The binder covers a broad surface of a beta-hydroxyacyl-ACP dehydratase from Lentisphaerota: an exposed strand near the N terminus, a glycine- and proline-rich stretch, a helix, and the strands beyond it. The starting design is a 64-residue minibinder with a short strand and three helices. All structures and binding effects here are computed, not measured.

Target: MAGSLVLDSDFPGFRGHFPGNPILPGACLIEAAVQLISCGTGKALLLAEVERVKFFSPVKPGEEVKLDFNIEYLPDAISAKGTMMSGDRKICTMKLKMTAGCCAG

Starting design: QRIRLSRGFFRRRLIHTIYVYLREEMGLSEREIERTIRAFQRAYPDPGVHLSEEDREALSALFF

Predicted complex (target, then binder):
């Protein structure tokens, strides 16, 4: 499952993080993964657990982030594992568990 | 084919993701999580709001 994301300097998530050095919060990268899997599965998913996350380099405004994730269906959840890249630069790796809401998509 | 993600991250979904991350990965107390989320809510929805040093320190929990 593959996705892309570009956030310009007017994205509110850059405010307060930090003056003169805008960096996308790691939680925004995690939410981007949840959004990718939700779109790809057609399910309204919520983050249930962060099993593992490693951040290797920051994301600045205007950078294109490419997401590549594999999913596994569990009885009551979806497990997703993947990587985010900007060009050849590794941004992060993560393994997440998500649950479907009470309403389909 | 690559799915293009929207910049329209929903405020409630992002706040839920922050909560789970701080609890599960960072192991913060409920009080510490509340403080960080309050600081994020001030910074995120209103780019013109002034952030105190305390708010900036709390927001650092969202970075590595």
């Amino acid at each position: 499952m593959a996705g892309s994301l570009v956030l310009d300097s007017d994205f509110p998530g850059f405010r307060g993080h930090f003056p003169g050095n805008p960096i996308l919060p790691g939680a925004c990268l995690i939410e981007a993964a949840v959004q990718l899997i939700s779109c790809g599965t057609g399910k309204a998913l919520l983050l249930a657990e962060v099993e593992r996350v490693k951040f290797f380099s920051p994301v600045k405004p205007g950078e294109e982030v490419k997401l590549d994730f594999n999913i596994e269906y569990l009885p009551d959840a979806i497990s997703a594992k993947g990587t985010m890249m900007s060009g050849d630069r590794k941004i992060c790796t993560m393994k997440l568990k998500m649950t479907a809401g009470c309403c389909a998509g | 084919q690559r799915i293009r993600l929207s910049r329209g991250f929903f405020r409630r979904r992002l706040i839920h993701t922050i909560y789970v991350y701080l609890r599960e990965e960072m192991g913060l107390s409920e009080r510490e999580i509340e403080r960080t989320i309050r600081a994020f809510q001030r910074a995120y929805p209103d780019p013109g709001v002034h952030l105190s040093e305390e708010d900036r320190e709390a927001l650092s929990a969202l970075f590595f």

Substitutions always refer to the binder.

## Mutant 1

Bearing P47V+L59R+F63V, the binder is predicted to bind the target less strongly. In the starting design, P47 rests on target R15, L59 grazes target H17, and F63 lies against target H17, F18, I23, L24 and P25. The mutant has no reliable pose, but valine probably covers that patch poorly.

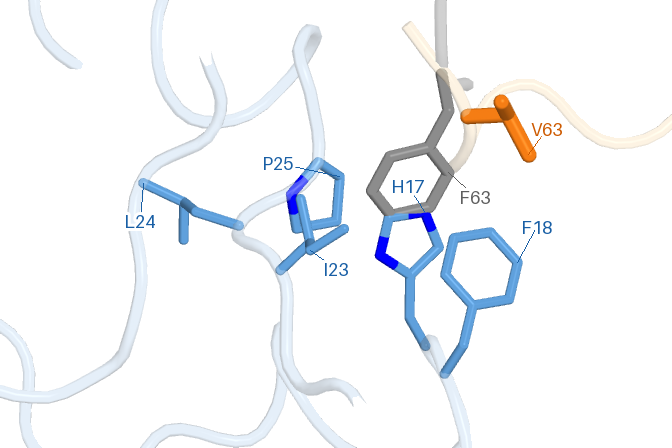
F63V beside target H17, F18, I23, L24 and P25, with the old side chain gray, the new one orange and the target's residues blue. These views use one predicted model apiece and draw its polar contacts as dashes; only those that persist from model to model count as bonds in the text.

## Mutant 2

Per the model, H16N+P47A+R56V probably impairs recognition of the target. H16 normally packs against target L46 and hydrogen-bonds to the target L47 backbone, while P47 and R56 meet target R15 and P19. Asparagine offers less packing surface than histidine, though no dependable pose exists to confirm a cause.

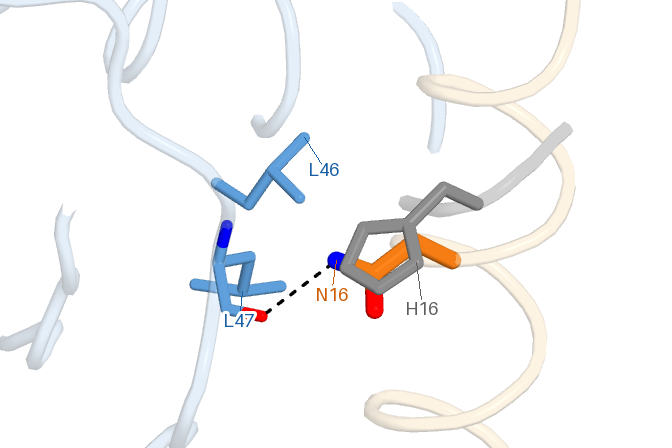
H16N with target L46 and L47.

## Mutant 3

Introduced into the running best, Y44W+F63Y produces a predicted gain in binding. W44 keeps the tyrosine's contacts with target F11, P12 and G13 and adds a backbone hydrogen bond to target R15. Y63 occupies the same patch as the phenylalanine. The larger indole and the added hydroxyl may suit these mixed polar and nonpolar surfaces, although their contributions cannot be separated. Both are carried forward.

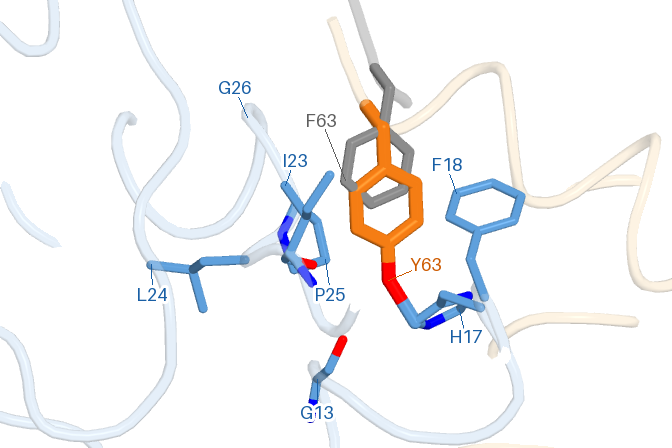
F63Y among target H17, F18, I23, L24 and P25.

## Mutant 4

Given S6A+L14F+Y21A, the variant is expected to fall far short of the running best. Before substitution, the S6 backbone bonds to target Q35, L14 sits on target C28 and E31, and Y21 covers target I30 and F55. No convincing pose emerges. Crowding at 14 and lost ring packing at 21 are both plausible causes.

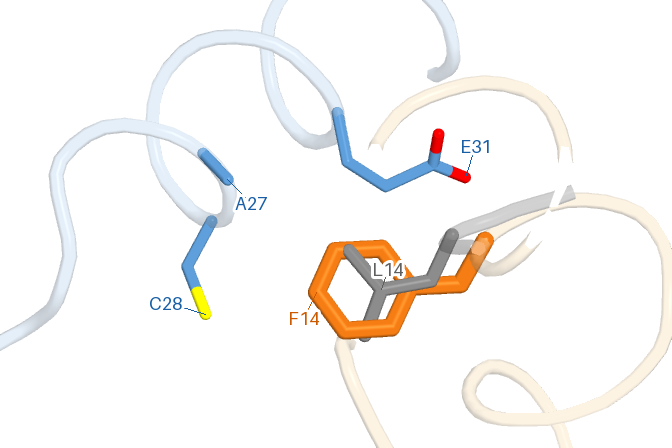
L14F next to target A27, C28 and E31.

## Mutant 5

Bearing I3M+F10I+L59A, the binder is predicted to bind much less strongly. I3 ordinarily pairs with the backbone of target A2 and S4 and packs against target L36 and C39, whereas F10 and L59 contribute little contact. Methionine favors strands less than isoleucine does, but with the pose uncertain, the contacts leave the loss unexplained.

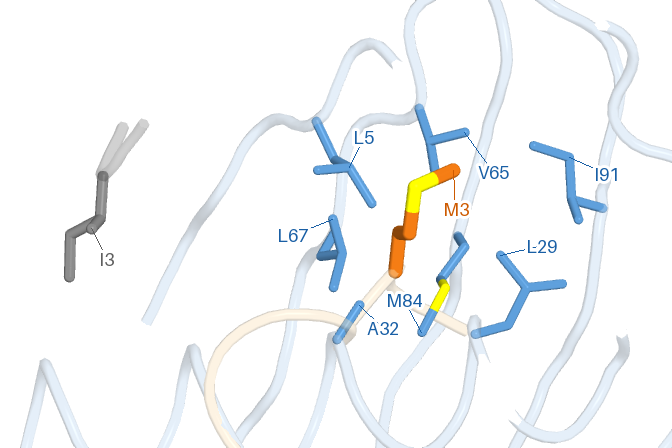
I3M, overlaid on the earlier design's pose, with target L5, A32 and L67.

## Mutant 6

Per the model, R7Y+L62A probably weakens recognition. Y7 trades a salt bridge with target D10 for packing on target P12. A62 loses the backbone hydrogen bond to target G26 and only brushes target A27, and binder R2 lets go of target A2 and G3. The new ring contact apparently does not repay these losses.

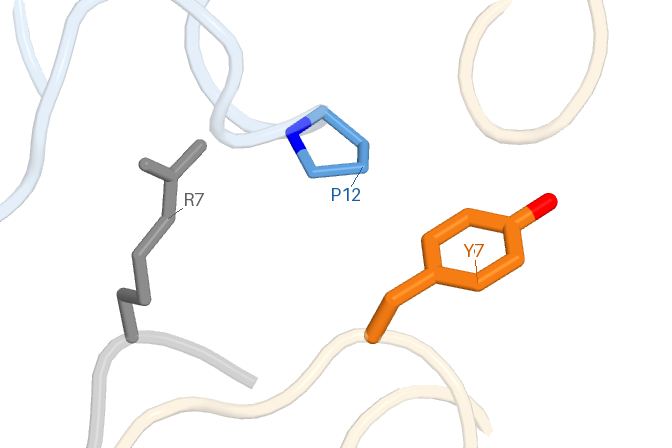
R7Y near target P12, with the old binder overlaid on the new pose.

## Mutant 7

Introduced into the running best, R7Y+E24A+Y63F produces a computed loss in binding. It removes the charge that pairs with target D10, the glutamate that meets target E49 and the V50 backbone, and the hydroxyl at 63. The mutant cannot be placed reliably, so any of these polar groups could matter.

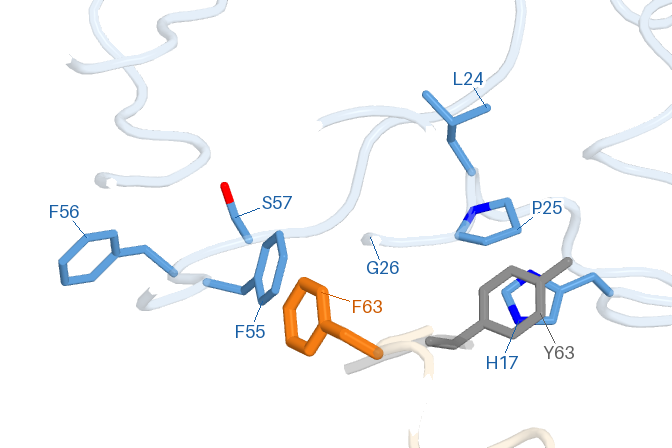
Y63F with target H17, L24, P25 and G26.

## Mutant 8

Given L5R+L14A+F64Q, the variant is expected to bind far more weakly than the running best. Binder L5 nestles among target L5, A32, L36 and L67, L14 meets target C28 and E31, and F64 meets target F55, S57 and P58. No trustworthy pose results. Burying arginine in the nonpolar site at 5 is a likely penalty.

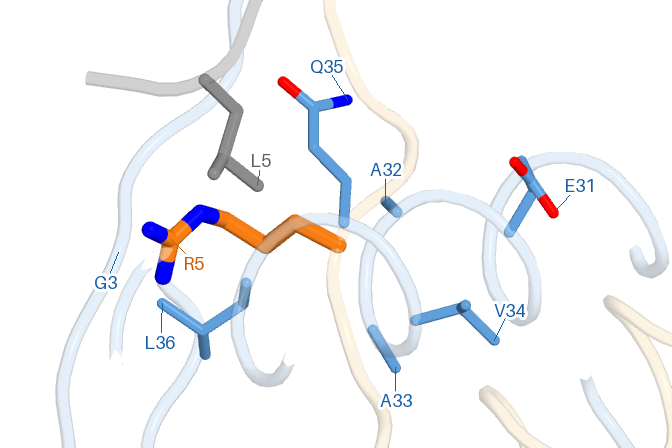
L5R, overlaid on the earlier design's pose, with target A32, Q35 and L36.

## Mutant 9

Bearing Y21F+P45D+F64N, the binder is predicted to bind more strongly. F21 still covers target I30 and F55, a nonpolar surface with little obvious need for a hydroxyl. D45 just reaches target R15, whose charge may favor it, and N64 keeps target F55 while releasing S57 and P58. The contacts alone do not account for the gain. This mutant becomes the running best.

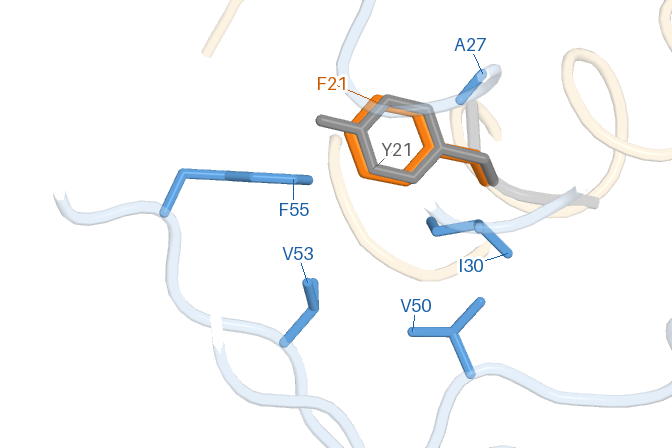
Y21F with target A27, I30 and F55.

## Mutant 10

Per the model, L5M+F10D+A43V probably enhances recognition. M5 gives up target L36 but keeps target L5, A32 and L67, and its backbone pairing extends from target S4 to V6. V43 adds a backbone hydrogen bond to its packing on target R15. D10, like the phenylalanine before it, makes no lasting contact. Elsewhere, binder F21 reaches target A27 and R56 bonds to the target H17 backbone, while R2 loses contacts. Fuller strand pairing may contribute, and all three substitutions are kept.

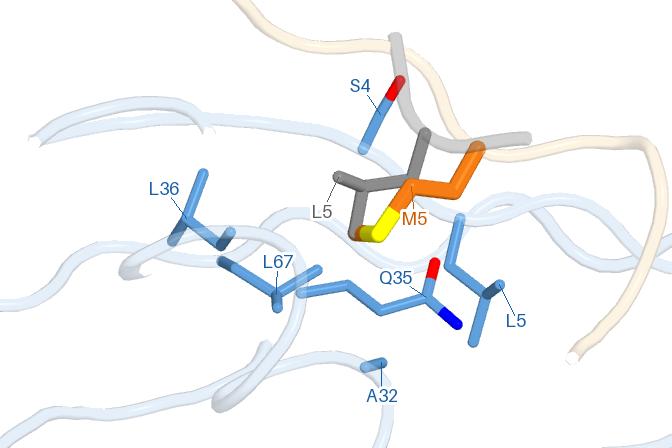
L5M among target S4, L5, A32 and L67.

## Mutant 11

Introduced into the running best, M5P+D46S+L51F produces a large predicted loss in binding. D46 and L51 only skim the target around R15, but M5 pairs with the target's strand. The pose is unresolved; proline, which lacks a backbone NH, probably disrupts that pairing.

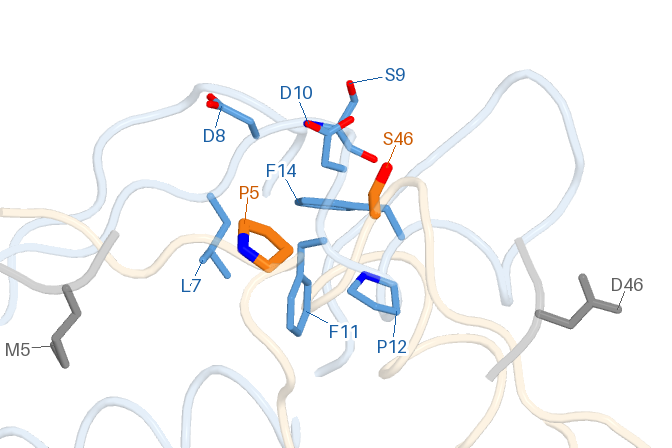
M5P and D46S, overlaid on the earlier design's pose, with target L7, D10, F11 and P12.

## Mutant 12

Given R12N+I18A+F21T, the variant is expected to fall short of the running best. N12 loses the hydrogen bond to the target A104 backbone, while A18 still grazes target A27. T21 retains target I30 but not A27 or F55, suggesting that it takes a ring to span this surface.

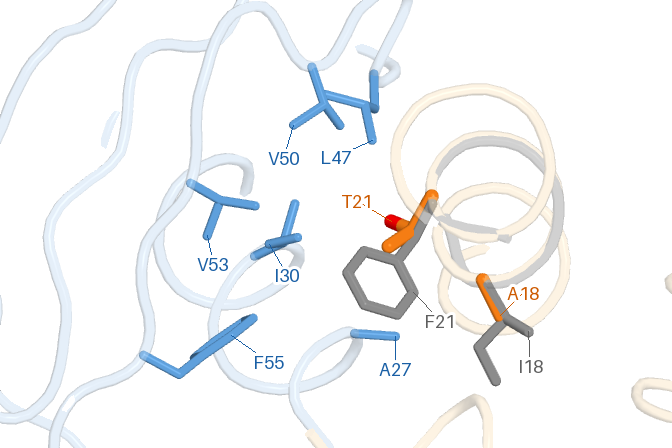
F21T and I18A with target A27, I30 and F55.

## Mutant 13

Bearing I3W+H16W+R56V, the binder is predicted to bind with about unchanged strength. W3 spreads onto target A32, Q35 and L67 but loses its backbone bond to target A2, and binder M5 loses target A32 and L67. The indole thus seems to take over its neighbor's packing. W16 preserves the histidine's contacts, and V56 exchanges target H17 and P19 for F18. The running best stands.

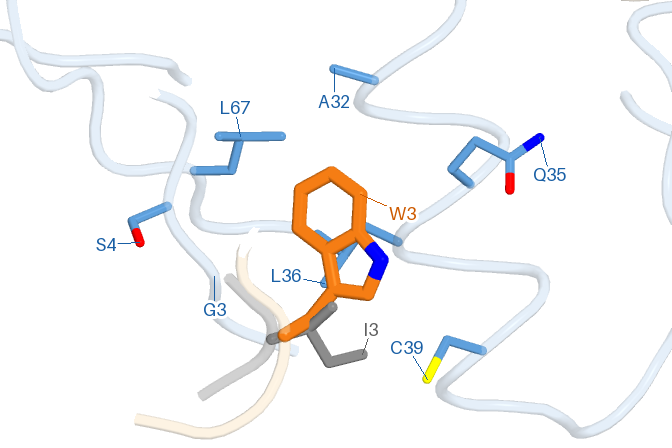
I3W against target A32, Q35, L36, C39 and L67.

## Mutant 14

Per the model, M5W+Y63V+N64W probably impairs recognition severely. W5 gains target Q35 and L36 but loses target L67 and the pairing with target V6. V63 touches target H17 and F18, abandoning target I23, L24 and P25 and the bonds that Y63 makes in the running best to the target G13 and G16 backbones. W64 keeps target F55 and adds a backbone bond to target G26, apparently too little to compensate.

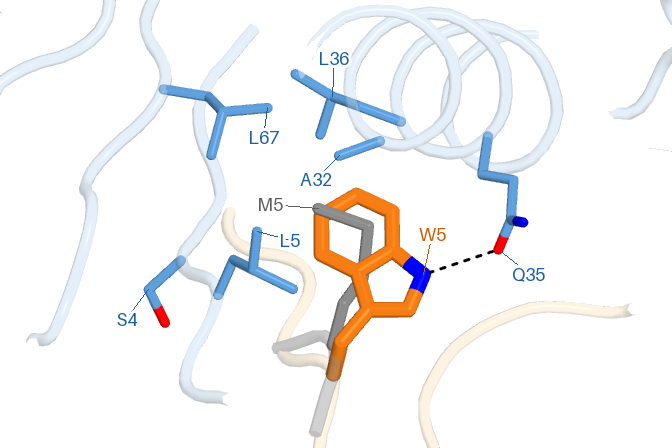
M5W with target S4, L5, A32, Q35 and L36.

## Mutant 15

Introduced into the running best, F9H+D46Y+L51W produces a large computed drop in binding. F9 normally packs against target L7, F11, C28, E31, A32 and Q35, whereas D46 and L51 are peripheral. Histidine is more polar and the other replacements are bulkier, but without a credible pose the cause remains open.

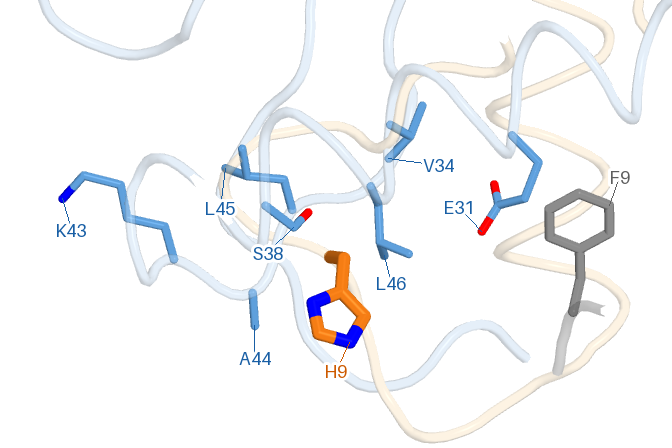
F9H, overlaid on the earlier design's pose, with target E31, V34 and S38.

## Mutant 16

Given F9N+E24H+E25Y, the variant is expected roughly to equal the running best, and it is not adopted. N9 and H24 lose steady contact with the target. Y25 adds target V50 to V53, and binder I3 shifts toward target L5 and A32. This new packing may offset the losses, so even the well-packed F9 appears replaceable in some settings.

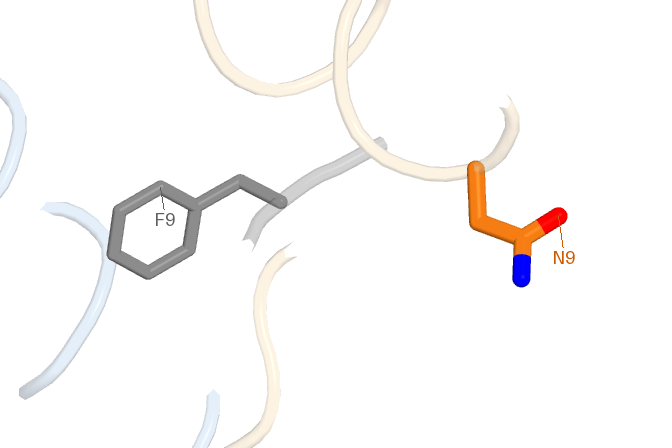
F9N, with the old binder overlaid on the new pose and no target residue near enough to draw.

## Mutant 17

Bearing F9T+I18M+P47Y, the binder is predicted to bind far less strongly. The substitutions replace the ring at 9, a light contact with target A27, and the proline against target R15. No firm pose is found. Since asparagine at 9 was tolerated in another combination, losing that ring may not be the whole explanation.

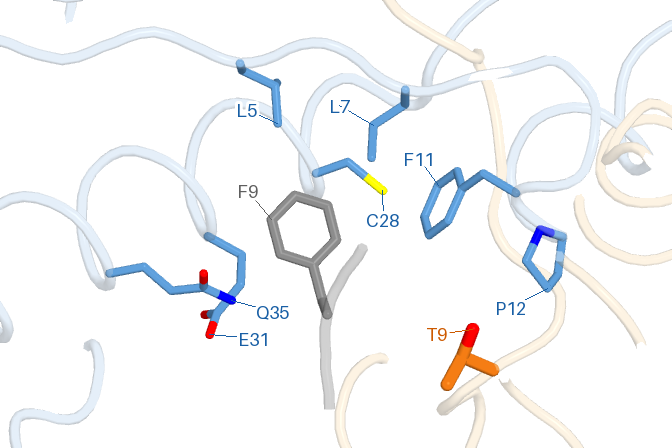
F9T, overlaid on the earlier design's pose, with target L7, F11, C28 and E31.

## Mutant 18

Per the model, M5F+P47A+H50R probably impairs recognition. F5 keeps the strand pairing and gains target Q35 and L36 but, like tryptophan, loses target L67. A rigid ring may fit here less well than flexible methionine. Meanwhile, A47 has only a slight hold on target R15, position 50 stays out of contact, and binder R56 loses target H17 and P19.

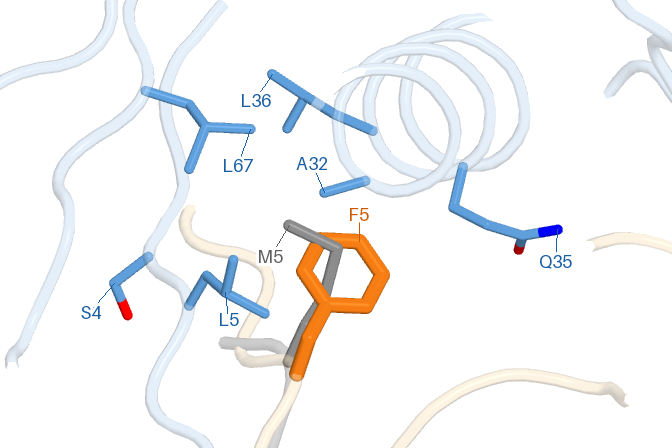
M5F with target L5, A32, Q35, L36 and L67.

## Mutant 19

Introduced into the running best, D46Y+L62V produces a predicted loss in binding. Y46 loses a faint contact with target R15. V62 keeps the bond to target G26 and adds packing on target P25, but binder R56 and Y63 lose their bonds to the target H17 and G16 backbones. The branched valine may unsettle the end of its helix.

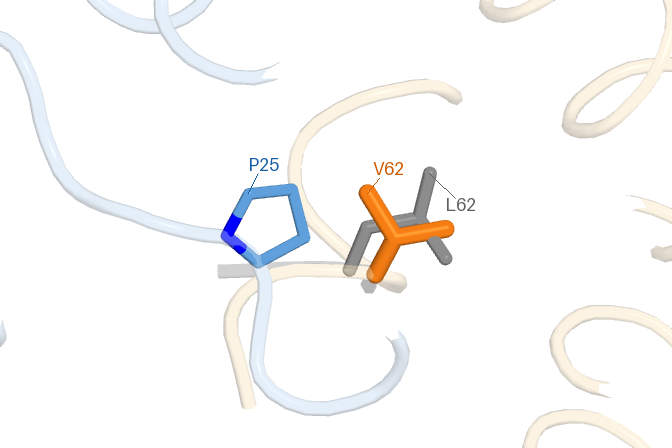
L62V beside target P25.

## The resulting design

The overall best is mutant 10, which carries L5M+F10D+Y21F+A43V+Y44W+P45D+F63Y+F64N. It is predicted to bind far better than the starting design, with a confidently modelled interface.

Final design: QRIRMSRGFDRRRLIHTIYVFLREEMGLSEREIERTIRAFQRVWDDPGVHLSEEDREALSALYN

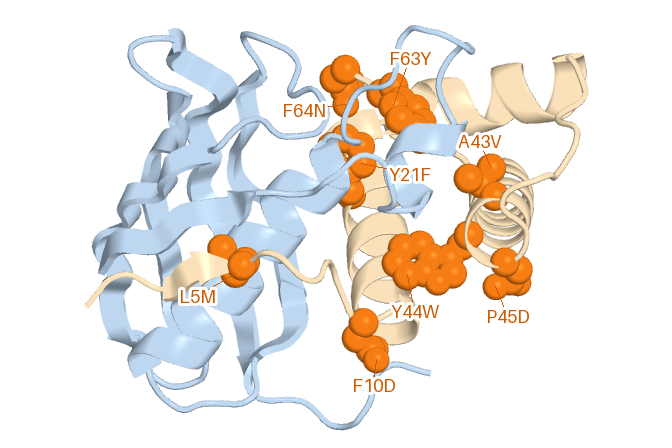
The final complex, with the target pale blue, the binder pale orange and the side chains that differ from the start as orange spheres.

The predictions favor a binder strand that pairs with target A2, S4 and V6, with a nonpolar side chain at 3 and methionine at 5 reaching target L67. Along the first helix, they favor L14 against target C28, T17 bonding to target E31, a ring at 16 over target L46, and phenylalanine at 21 across target I30 and F55. Around target F11 to P25, they favor V43, W44 and P47, together with a tyrosine at 63 that both packs and hydrogen-bonds. Position 62 does best as leucine, and positions 10 and 64 accept polar residues.

Because substitutions came in groups, the warnings are inferences. The predictions argue against charge, proline or a large ring at 5, small side chains at 21 or 63, and added bulk at 46 or 51. New packing seems to help little when it costs existing hydrogen bonds to the target's backbone.